Shaping a nanobody against the strands of a Bacteroidota N-acetyltransferase

A binding site built on β-strands poses a mixed chemical problem: backbone groups need hydrogen-bond partners, while hydrophobic, aromatic and charged side chains lie close together and each call for a different neighbor. The target here, an N-acetyltransferase from Bacteroidota, presented such a site to a nanobody. None of the nanobodies described was made or assayed, so all structures and effects on binding are predictions.

Target sequence: MNSITYIPQDKDAFALEENGERIAEMIVDIKNGVLSVYHTGVLESAQGRGVGTSLIDAMVAHAREHQLKVFTFCPFVKRHFQRHAFEYADVWLKEE

Starting nanobody: QVQLVESGGGLVQPGGSLRLSCAASGFTSSIIFIAWFRQAPGKEREGVSWLIVKVDSKTYVDSVKDRFTISRHNANNTVYLQMNMLKPEDTAIYYCAAATRAGLLRAESSYDYWGQGTQVTVSS

Predicted structure:
Amino acid sequence: MNSITYIPQDKDAFALEENGERIAEMIVDIKNGVLSVYHTGVLESAQGRGVGTSLIDAMVAHAREHQLKVFTFCPFVKRHFQRHAFEYADVWLKEE
Amino acid sequence: QVQLVESGGGLVQPGGSLRLSCAASGFTSSIIFIAWFRQAPGKEREGVSWLIVKVDSKTYVDSVKDRFTISRHNANNTVYLQMNMLKPEDTAIYYCAAATRAGLLRAESSYDYWGQGTQVTVSS
């Protein structure tokens, strides 16, 4: 993976690009101290390389750096947080 | 499969408003993304607004933010693009597009179903 960046001009997305092409993205919205994750997409050619988990790591690092809580609409991220609940307890905004 | 038909385009003065409609038919329950794209003369087609149907997530390209609103009316399988404060730069053919498979929300290649397009012309 070359780099995952937060792209404000696309309004709250984390993206991985290779050779100038976006190959994975995580669609978020940041408002009132909450980072809501709506969707994680990975091109079929990039699947199986741990890209989805790398997007989570970048998103969580961003949330921790900016003192945000993370709300998980995205099923992929929600399942990952559920499987690793103690690791994400500091950032995960659960409904109940 | 899925069929999409746009309507509501036309000629409008700068500062005016238009509401585009995209009527969907066929296997509409399989739609996971709906988007509006536009193509101005001599330019490449660009994304304008995107909807993730399941979670009702709505996003916009920066140039139309706070002026355009995407919405879906489930009862009639119609998606709307409300366009306010229109500028000459918004002049384009507007296309509704739908995706039925997981992929990148903002990549044009994720959208397999397209309408015919509807022309929007802002003054001159």

Residues are numbered sequentially along each chain, with no antibody scheme. In the starting model, the nanobody's CDR3 made backbone hydrogen bonds to target H39 and E25 and laid L104 across the strands. F33 of CDR1 and I52 of CDR2 met target H39, and other CDR2 residues reached target Y38 and F73. Each design was built from and compared with the best one so far, called the reference, which at first was the starting nanobody.

The first design combined F33S in CDR1 with L105R in CDR3. F33 had rested against target H39, while L105 touched target I27 and hydrogen-bonded through its backbone to E25. Predicted binding was weaker, and no reliable bound arrangement emerged. Both substitutions replaced hydrophobic packing groups with polar ones, so either could have been responsible.

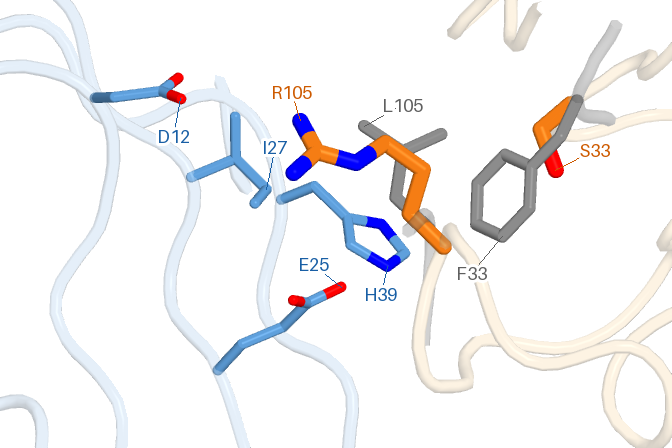
L105R and F33S near target D12, E25, I27 and H39, with old side chains in gray, new ones in orange and target residues in blue. Only one of the repeated predictions is pictured each time, with dashes for its possible hydrogen bonds; the discussion ignores those that don't recur across predictions.

The next design made the CDR3 substitution R106N. The arginine had lain against target D10, forming a salt bridge with it and a hydrogen bond to its backbone, while its own backbone bonded to target E25. Predicted affinity increased, and this design became the reference. N106 only grazed E25, and binder L104 lost its contact with target I23, so the contacts did not explain the gain. Possibly the cost of ordering and desolvating a long, charged side chain had outweighed its interactions.

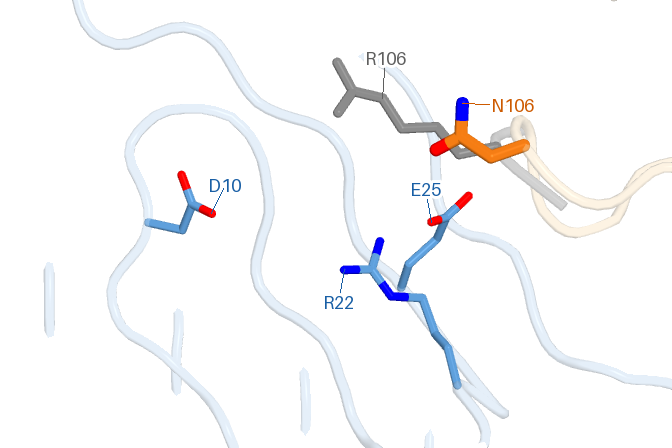
R106N beside target D10, R22 and E25.

V55I in CDR2 was then paired with L104E in CDR3. V55 had sat against target Y38 and F73, and L104 against target R22, A24, E25, G41 and L43. The pair was predicted to be severely damaging, and the nanobody could not be placed with confidence. A carboxylate near target A24, L43 and the acidic E25 was a plausible cause, though its effect was not separated from that of V55I.

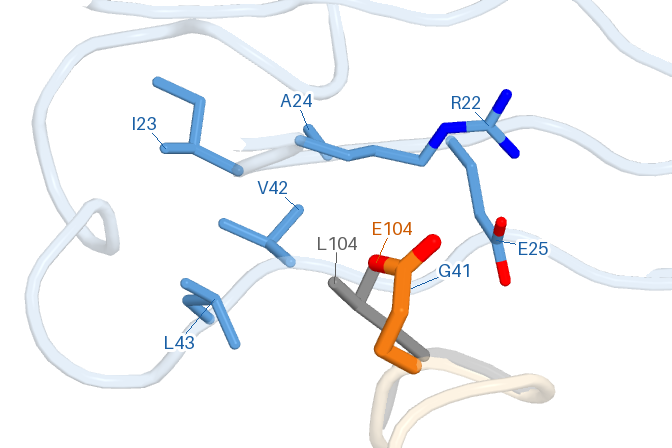
L104E overlaid on the reference pose, with target R22, A24, E25 and L43.

L104F, made alone, put an aromatic ring in place of the leucine that spanned target R22, A24, E25, G41 and L43. Predicted binding was much weaker, with no dependable model of the complex. Because phenylalanine is also hydrophobic, the result suggested that size and shape mattered on this patch.

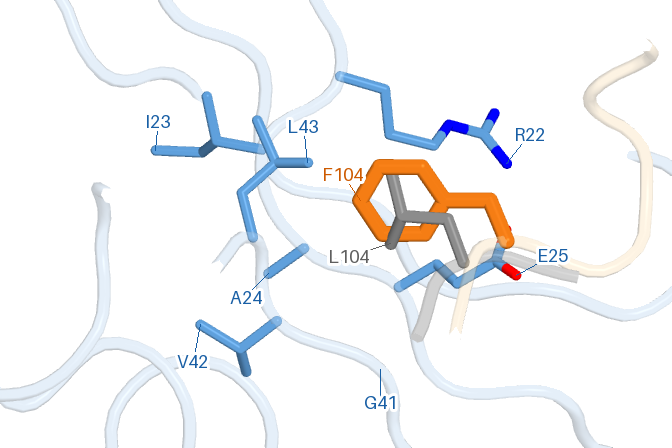
L104F among target R22, A24, E25, G41 and L43.

In CDR2, I52Y replaced an isoleucine that touched target I27 in the reference. The substitution was predicted to be tolerated, with little change either way, and was not carried forward. Y52 hydrogen-bonded to target H39 and lay against H39 and P75, but the nanobody shifted. Its CDR3 gained contacts, including a salt bridge from R101 to target E44 and a backbone bond from A102 to target V42, while its V55 and S57 left the target's aromatic patch. The gains and losses apparently canceled.

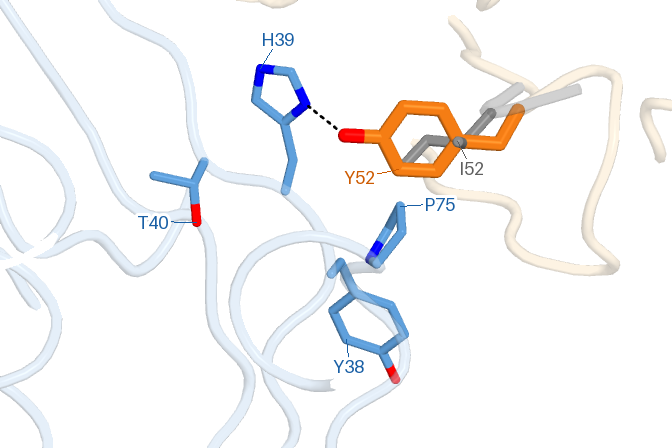
I52Y with the reference overlaid on the new pose, near target Y38, H39, T40 and P75.

Another design joined V55I to N106S. The valine had contacted target Y38 and F73, and the asparagine had only brushed target E25. Predicted affinity decreased. I55 kept the same aromatic partners, while S106 touched target K11 and hydrogen-bonded to R22 and E25, and binder L104 regained target I23. These richer contacts did not account for the loss, although in general an exposed hydrogen bond may add little because it replaces one to water.

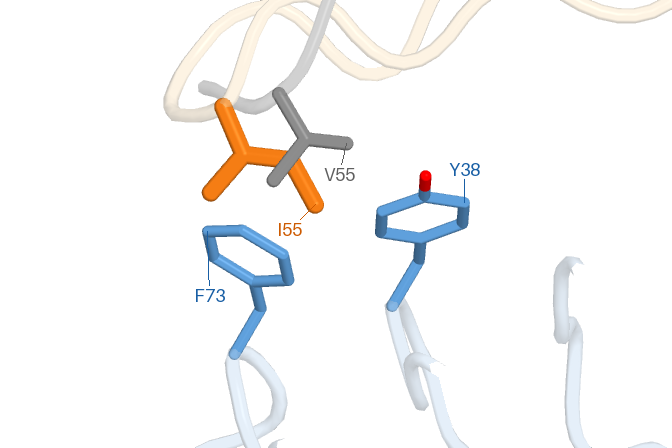
V55I against target Y38 and F73.

L104D placed a short acidic side chain where leucine had met target R22, A24, E25, G41 and L43. This design was expected to be a weaker binder, and its bound position was uncertain. Aspartate probably could not reproduce leucine's fit, and it may also have been repelled by target E25.

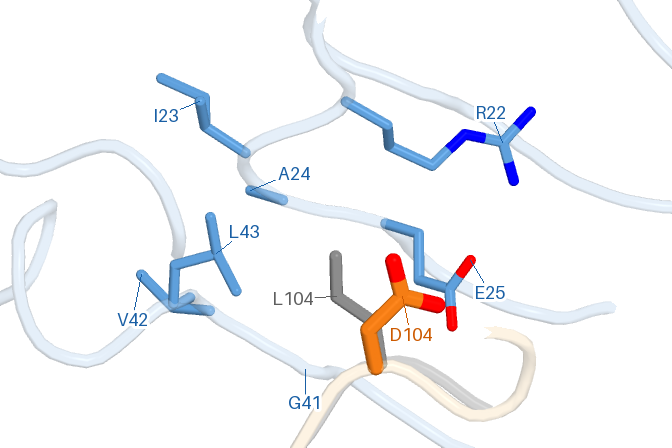
L104D overlaid on the reference pose, near target R22, A24, E25 and L43.

The neighboring substitution L105I changed a residue that leaned on target I27 and made a backbone hydrogen bond to E25. Predicted binding was weaker. I105 retained both interactions and binder L104 picked up target I23, leaving no obvious cause among the contacts. Isoleucine branches closer to the backbone, which may have made the packing less comfortable.

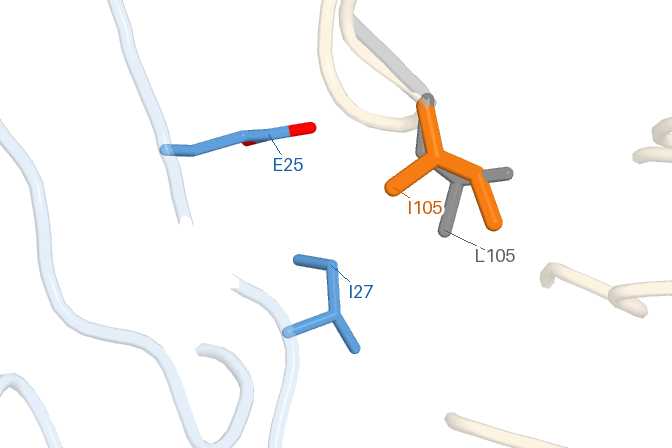
L105I beside target E25 and I27.

With L104T, a small, β-branched, polar residue replaced the leucine lying over target R22, A24, E25, G41 and L43. Predicted affinity decreased sharply, and no convincing complex was obtained. Threonine likely lacked the reach and nonpolar surface to cover the patch.

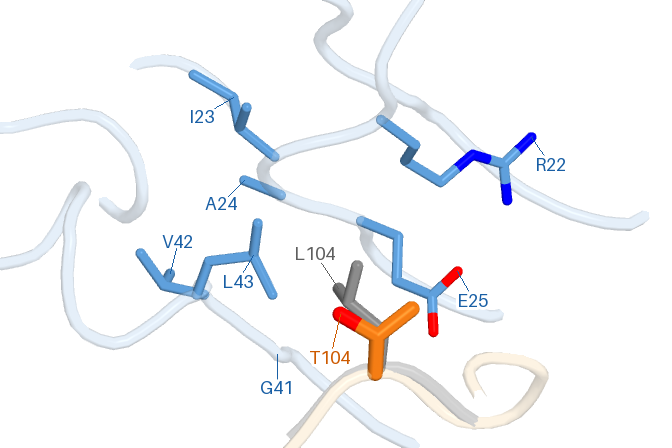
L104T overlaid on the reference pose, with target R22, A24, E25, G41 and L43.

F33H and L104Y were introduced together. F33 had contacted target H39, and L104 the patch around target A24 and L43. The result was expected to be a far weaker binder, and its placement remained unresolved. Tyrosine may have fitted poorly, as phenylalanine seemed to, but a contribution from F33H could not be excluded.

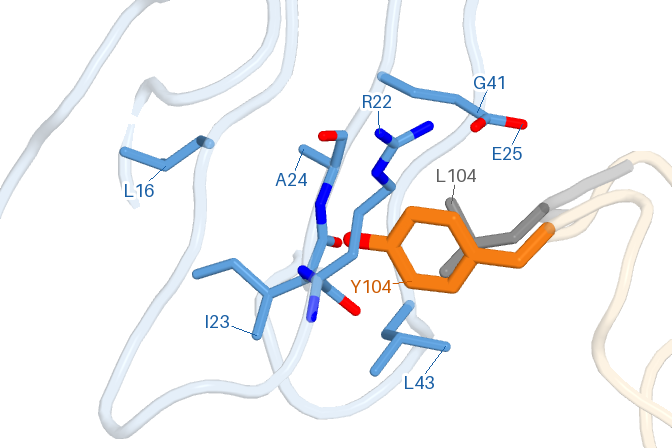
L104Y overlaid on the reference pose, near target L16, R22, A24, E25 and L43.

V55T exchanged a methyl group for a hydroxyl on the CDR2 residue facing target Y38 and F73. It was predicted to be highly damaging and left no trustworthy pose. Valine and threonine are nearly the same shape, so the likely problem was polarity: a hydroxyl pressed against aromatic rings can lose water without finding a good replacement partner.

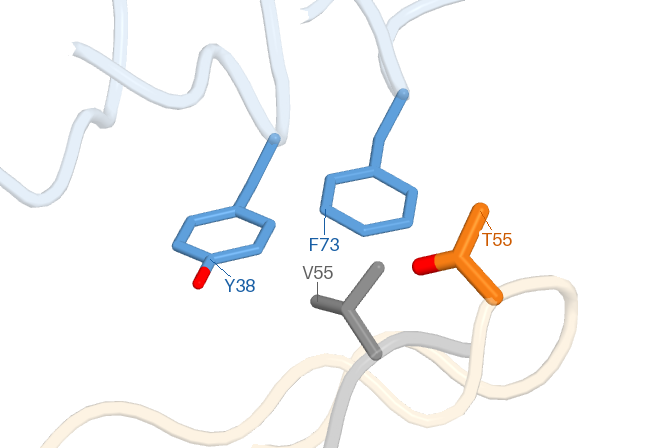
V55T next to target Y38 and F73.

The next design combined I52G in CDR2 with G103V in CDR3. I52 had touched target I27, and the backbone of G103 had hydrogen-bonded to target H39. Predicted binding was weaker, with no well-defined complex. Lost packing at position 52 or β-branching at 103 could each have contributed.

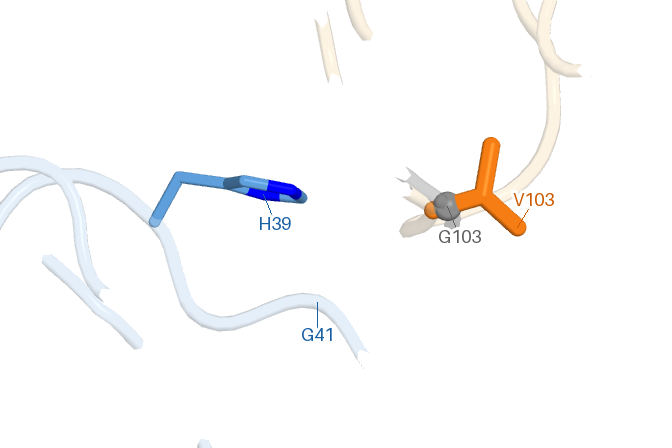
G103V near target H39 and G41.

S57Y and G103L enlarged two small residues, the CDR2 serine resting on target Y38 and the CDR3 glycine bonded to target H39. The pair was predicted to be advantageous and joined R106N in the new reference. Y57 contacted target I27 as well as Y38, while L103 kept the backbone bond and reached target L43. Elsewhere, binder R101 formed a salt bridge with target E44, and L104 regained target I23. Broader coverage of nonpolar surface probably helped, though this design could not divide the credit.

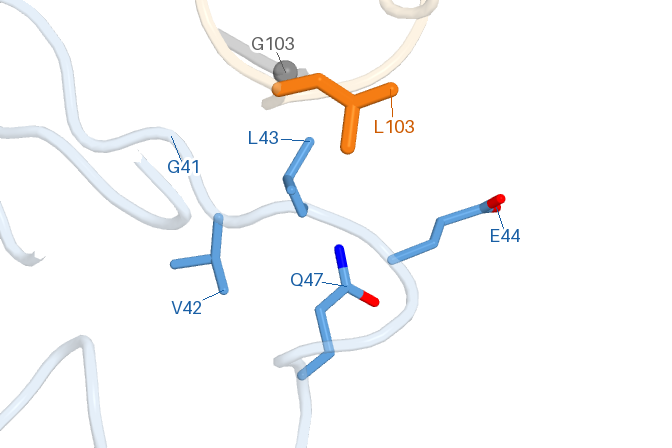
G103L with target G41, V42, L43, E44 and Q47.

I32A shortened a CDR1 residue that had no consistent contact with the target. Predicted affinity decreased. A32 made no lasting contact either, so the effect was presumably indirect, perhaps through poorer support for the binding loops.

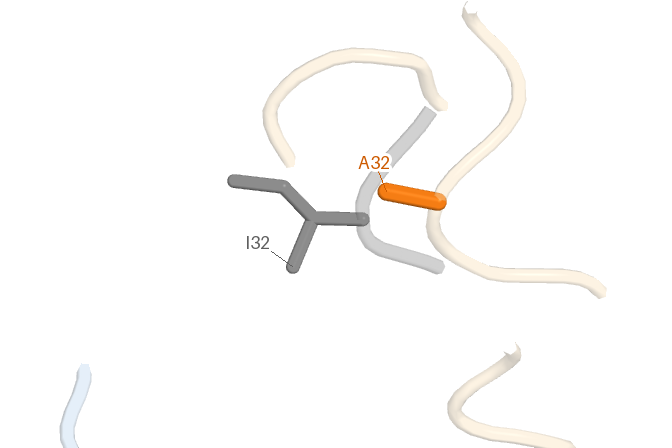
I32A, with no target residue near enough to be drawn.

In CDR2, T59V replaced a hydroxyl with a methyl group on a residue that just skimmed target K11. This design was expected to be a stronger binder and became the reference. V59 settled against K11 and binder Y57 added a contact with target D29, although framework D62 came close to the like-charged target D10. Lysine has a long hydrocarbon stem, which plausibly suited valine better than threonine.

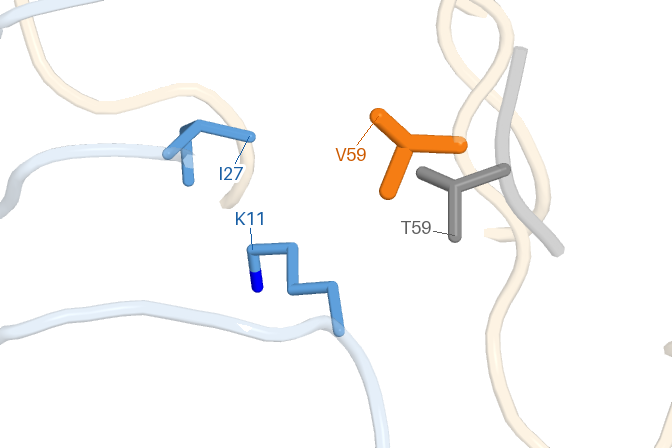
T59V beside target K11 and I27.

V59S was then combined with R101H in CDR3. V59 had lain against target K11, and R101 had paired with target E44. Predicted binding was weaker. Neither new residue held a stable contact. Binder Y57 also lost target D29 and A102 lost its backbone bond to target V42, although L104 gained target G41 and D62 moved away from target D10. The lost packing and the lost salt bridge were both reasonable explanations.

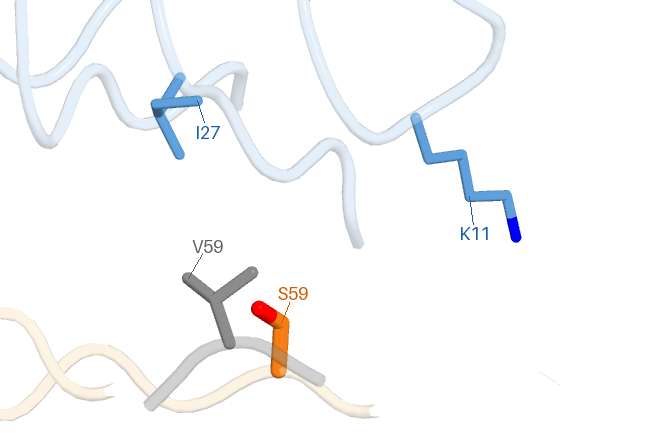
V59S near target K11 and I27.

L104D was tried again in the updated reference, where the leucine touched target R22, I23, A24, E25 and L43. Predicted affinity decreased greatly, and the binding geometry could not be established. The substitutions gained in the meantime apparently had not relieved the dependence on this leucine.

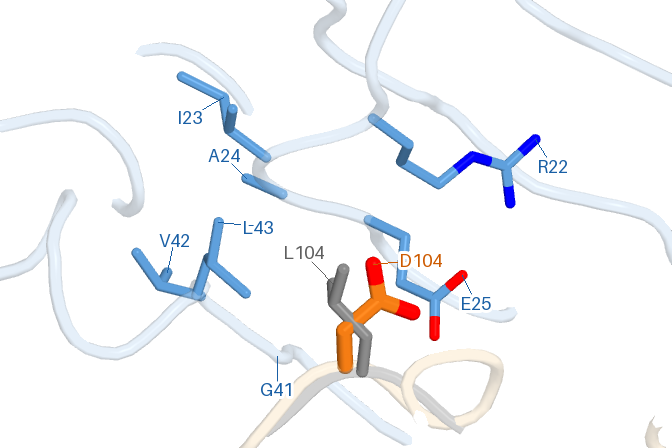
L104D overlaid on the reference pose, among target R22, I23, A24, E25 and L43.

Y57S restored the original serine in place of the tyrosine that contacted target I27, D29 and Y38. Predicted binding was much weaker. S57 reached only Y38. This single reversal showed that Y57 mattered to the prediction in its own right, probably because its ring bridged neighboring target strands, while the separate value of L103 remained unknown.

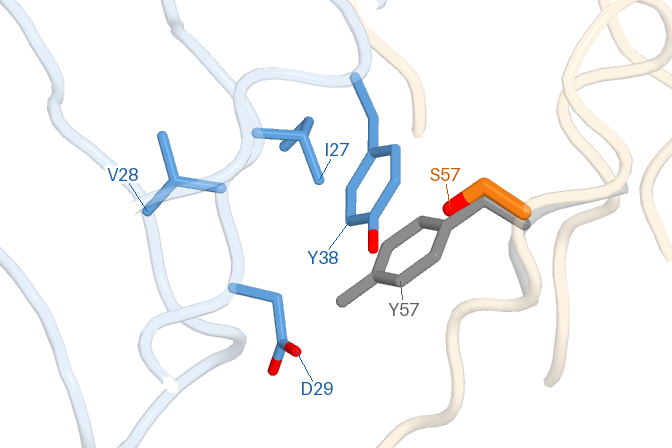
Y57S with target I27, V28, D29 and Y38.

The best design overall carried S57Y, T59V, G103L and R106N. It was expected to be a far stronger binder than the starting nanobody, although its interface was modelled with only moderate confidence.

Final nanobody: QVQLVESGGGLVQPGGSLRLSCAASGFTSSIIFIAWFRQAPGKEREGVSWLIVKVDYKVYVDSVKDRFTISRHNANNTVYLQMNMLKPEDTAIYYCAAATRALLLNAESSYDYWGQGTQVTVSS

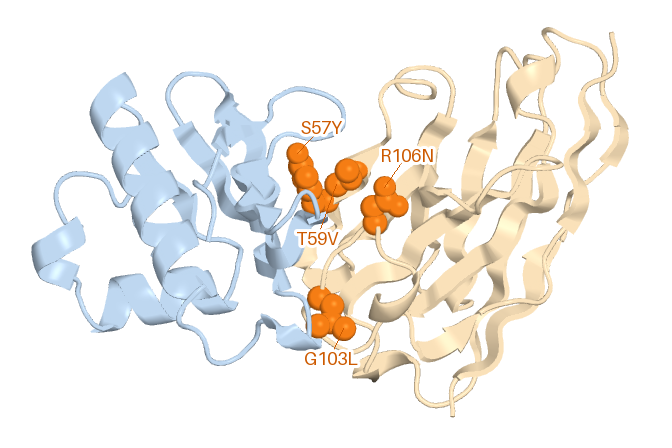
The whole final complex, with the target in pale blue, the nanobody in pale orange and side chains that differ from the start as orange spheres.

Against this target, the predictions favored a CDR3 held by backbone hydrogen bonds to target E25, H39 and V42, with leucine at binder position 104 covering the patch around target A24 and L43. Leucine was also preferred to isoleucine at 105, beside target I27. In CDR2 they favored valine at 55 against target Y38 and F73, tyrosine at 57 across target I27, D29 and Y38, and valine at 59 against target K11. Asparagine was preferred to arginine at binder position 106, and I32 was worth keeping despite its lack of steady contact. Binder F33, R101 and L103 belonged to the favored interface too, but were only changed alongside other residues. The predictions argued against acidic, small polar or aromatic side chains at 104, a hydroxyl at 55 and a short side chain at 57, and they gave more support to well-fitted nonpolar packing than to simply adding hydrogen bonds.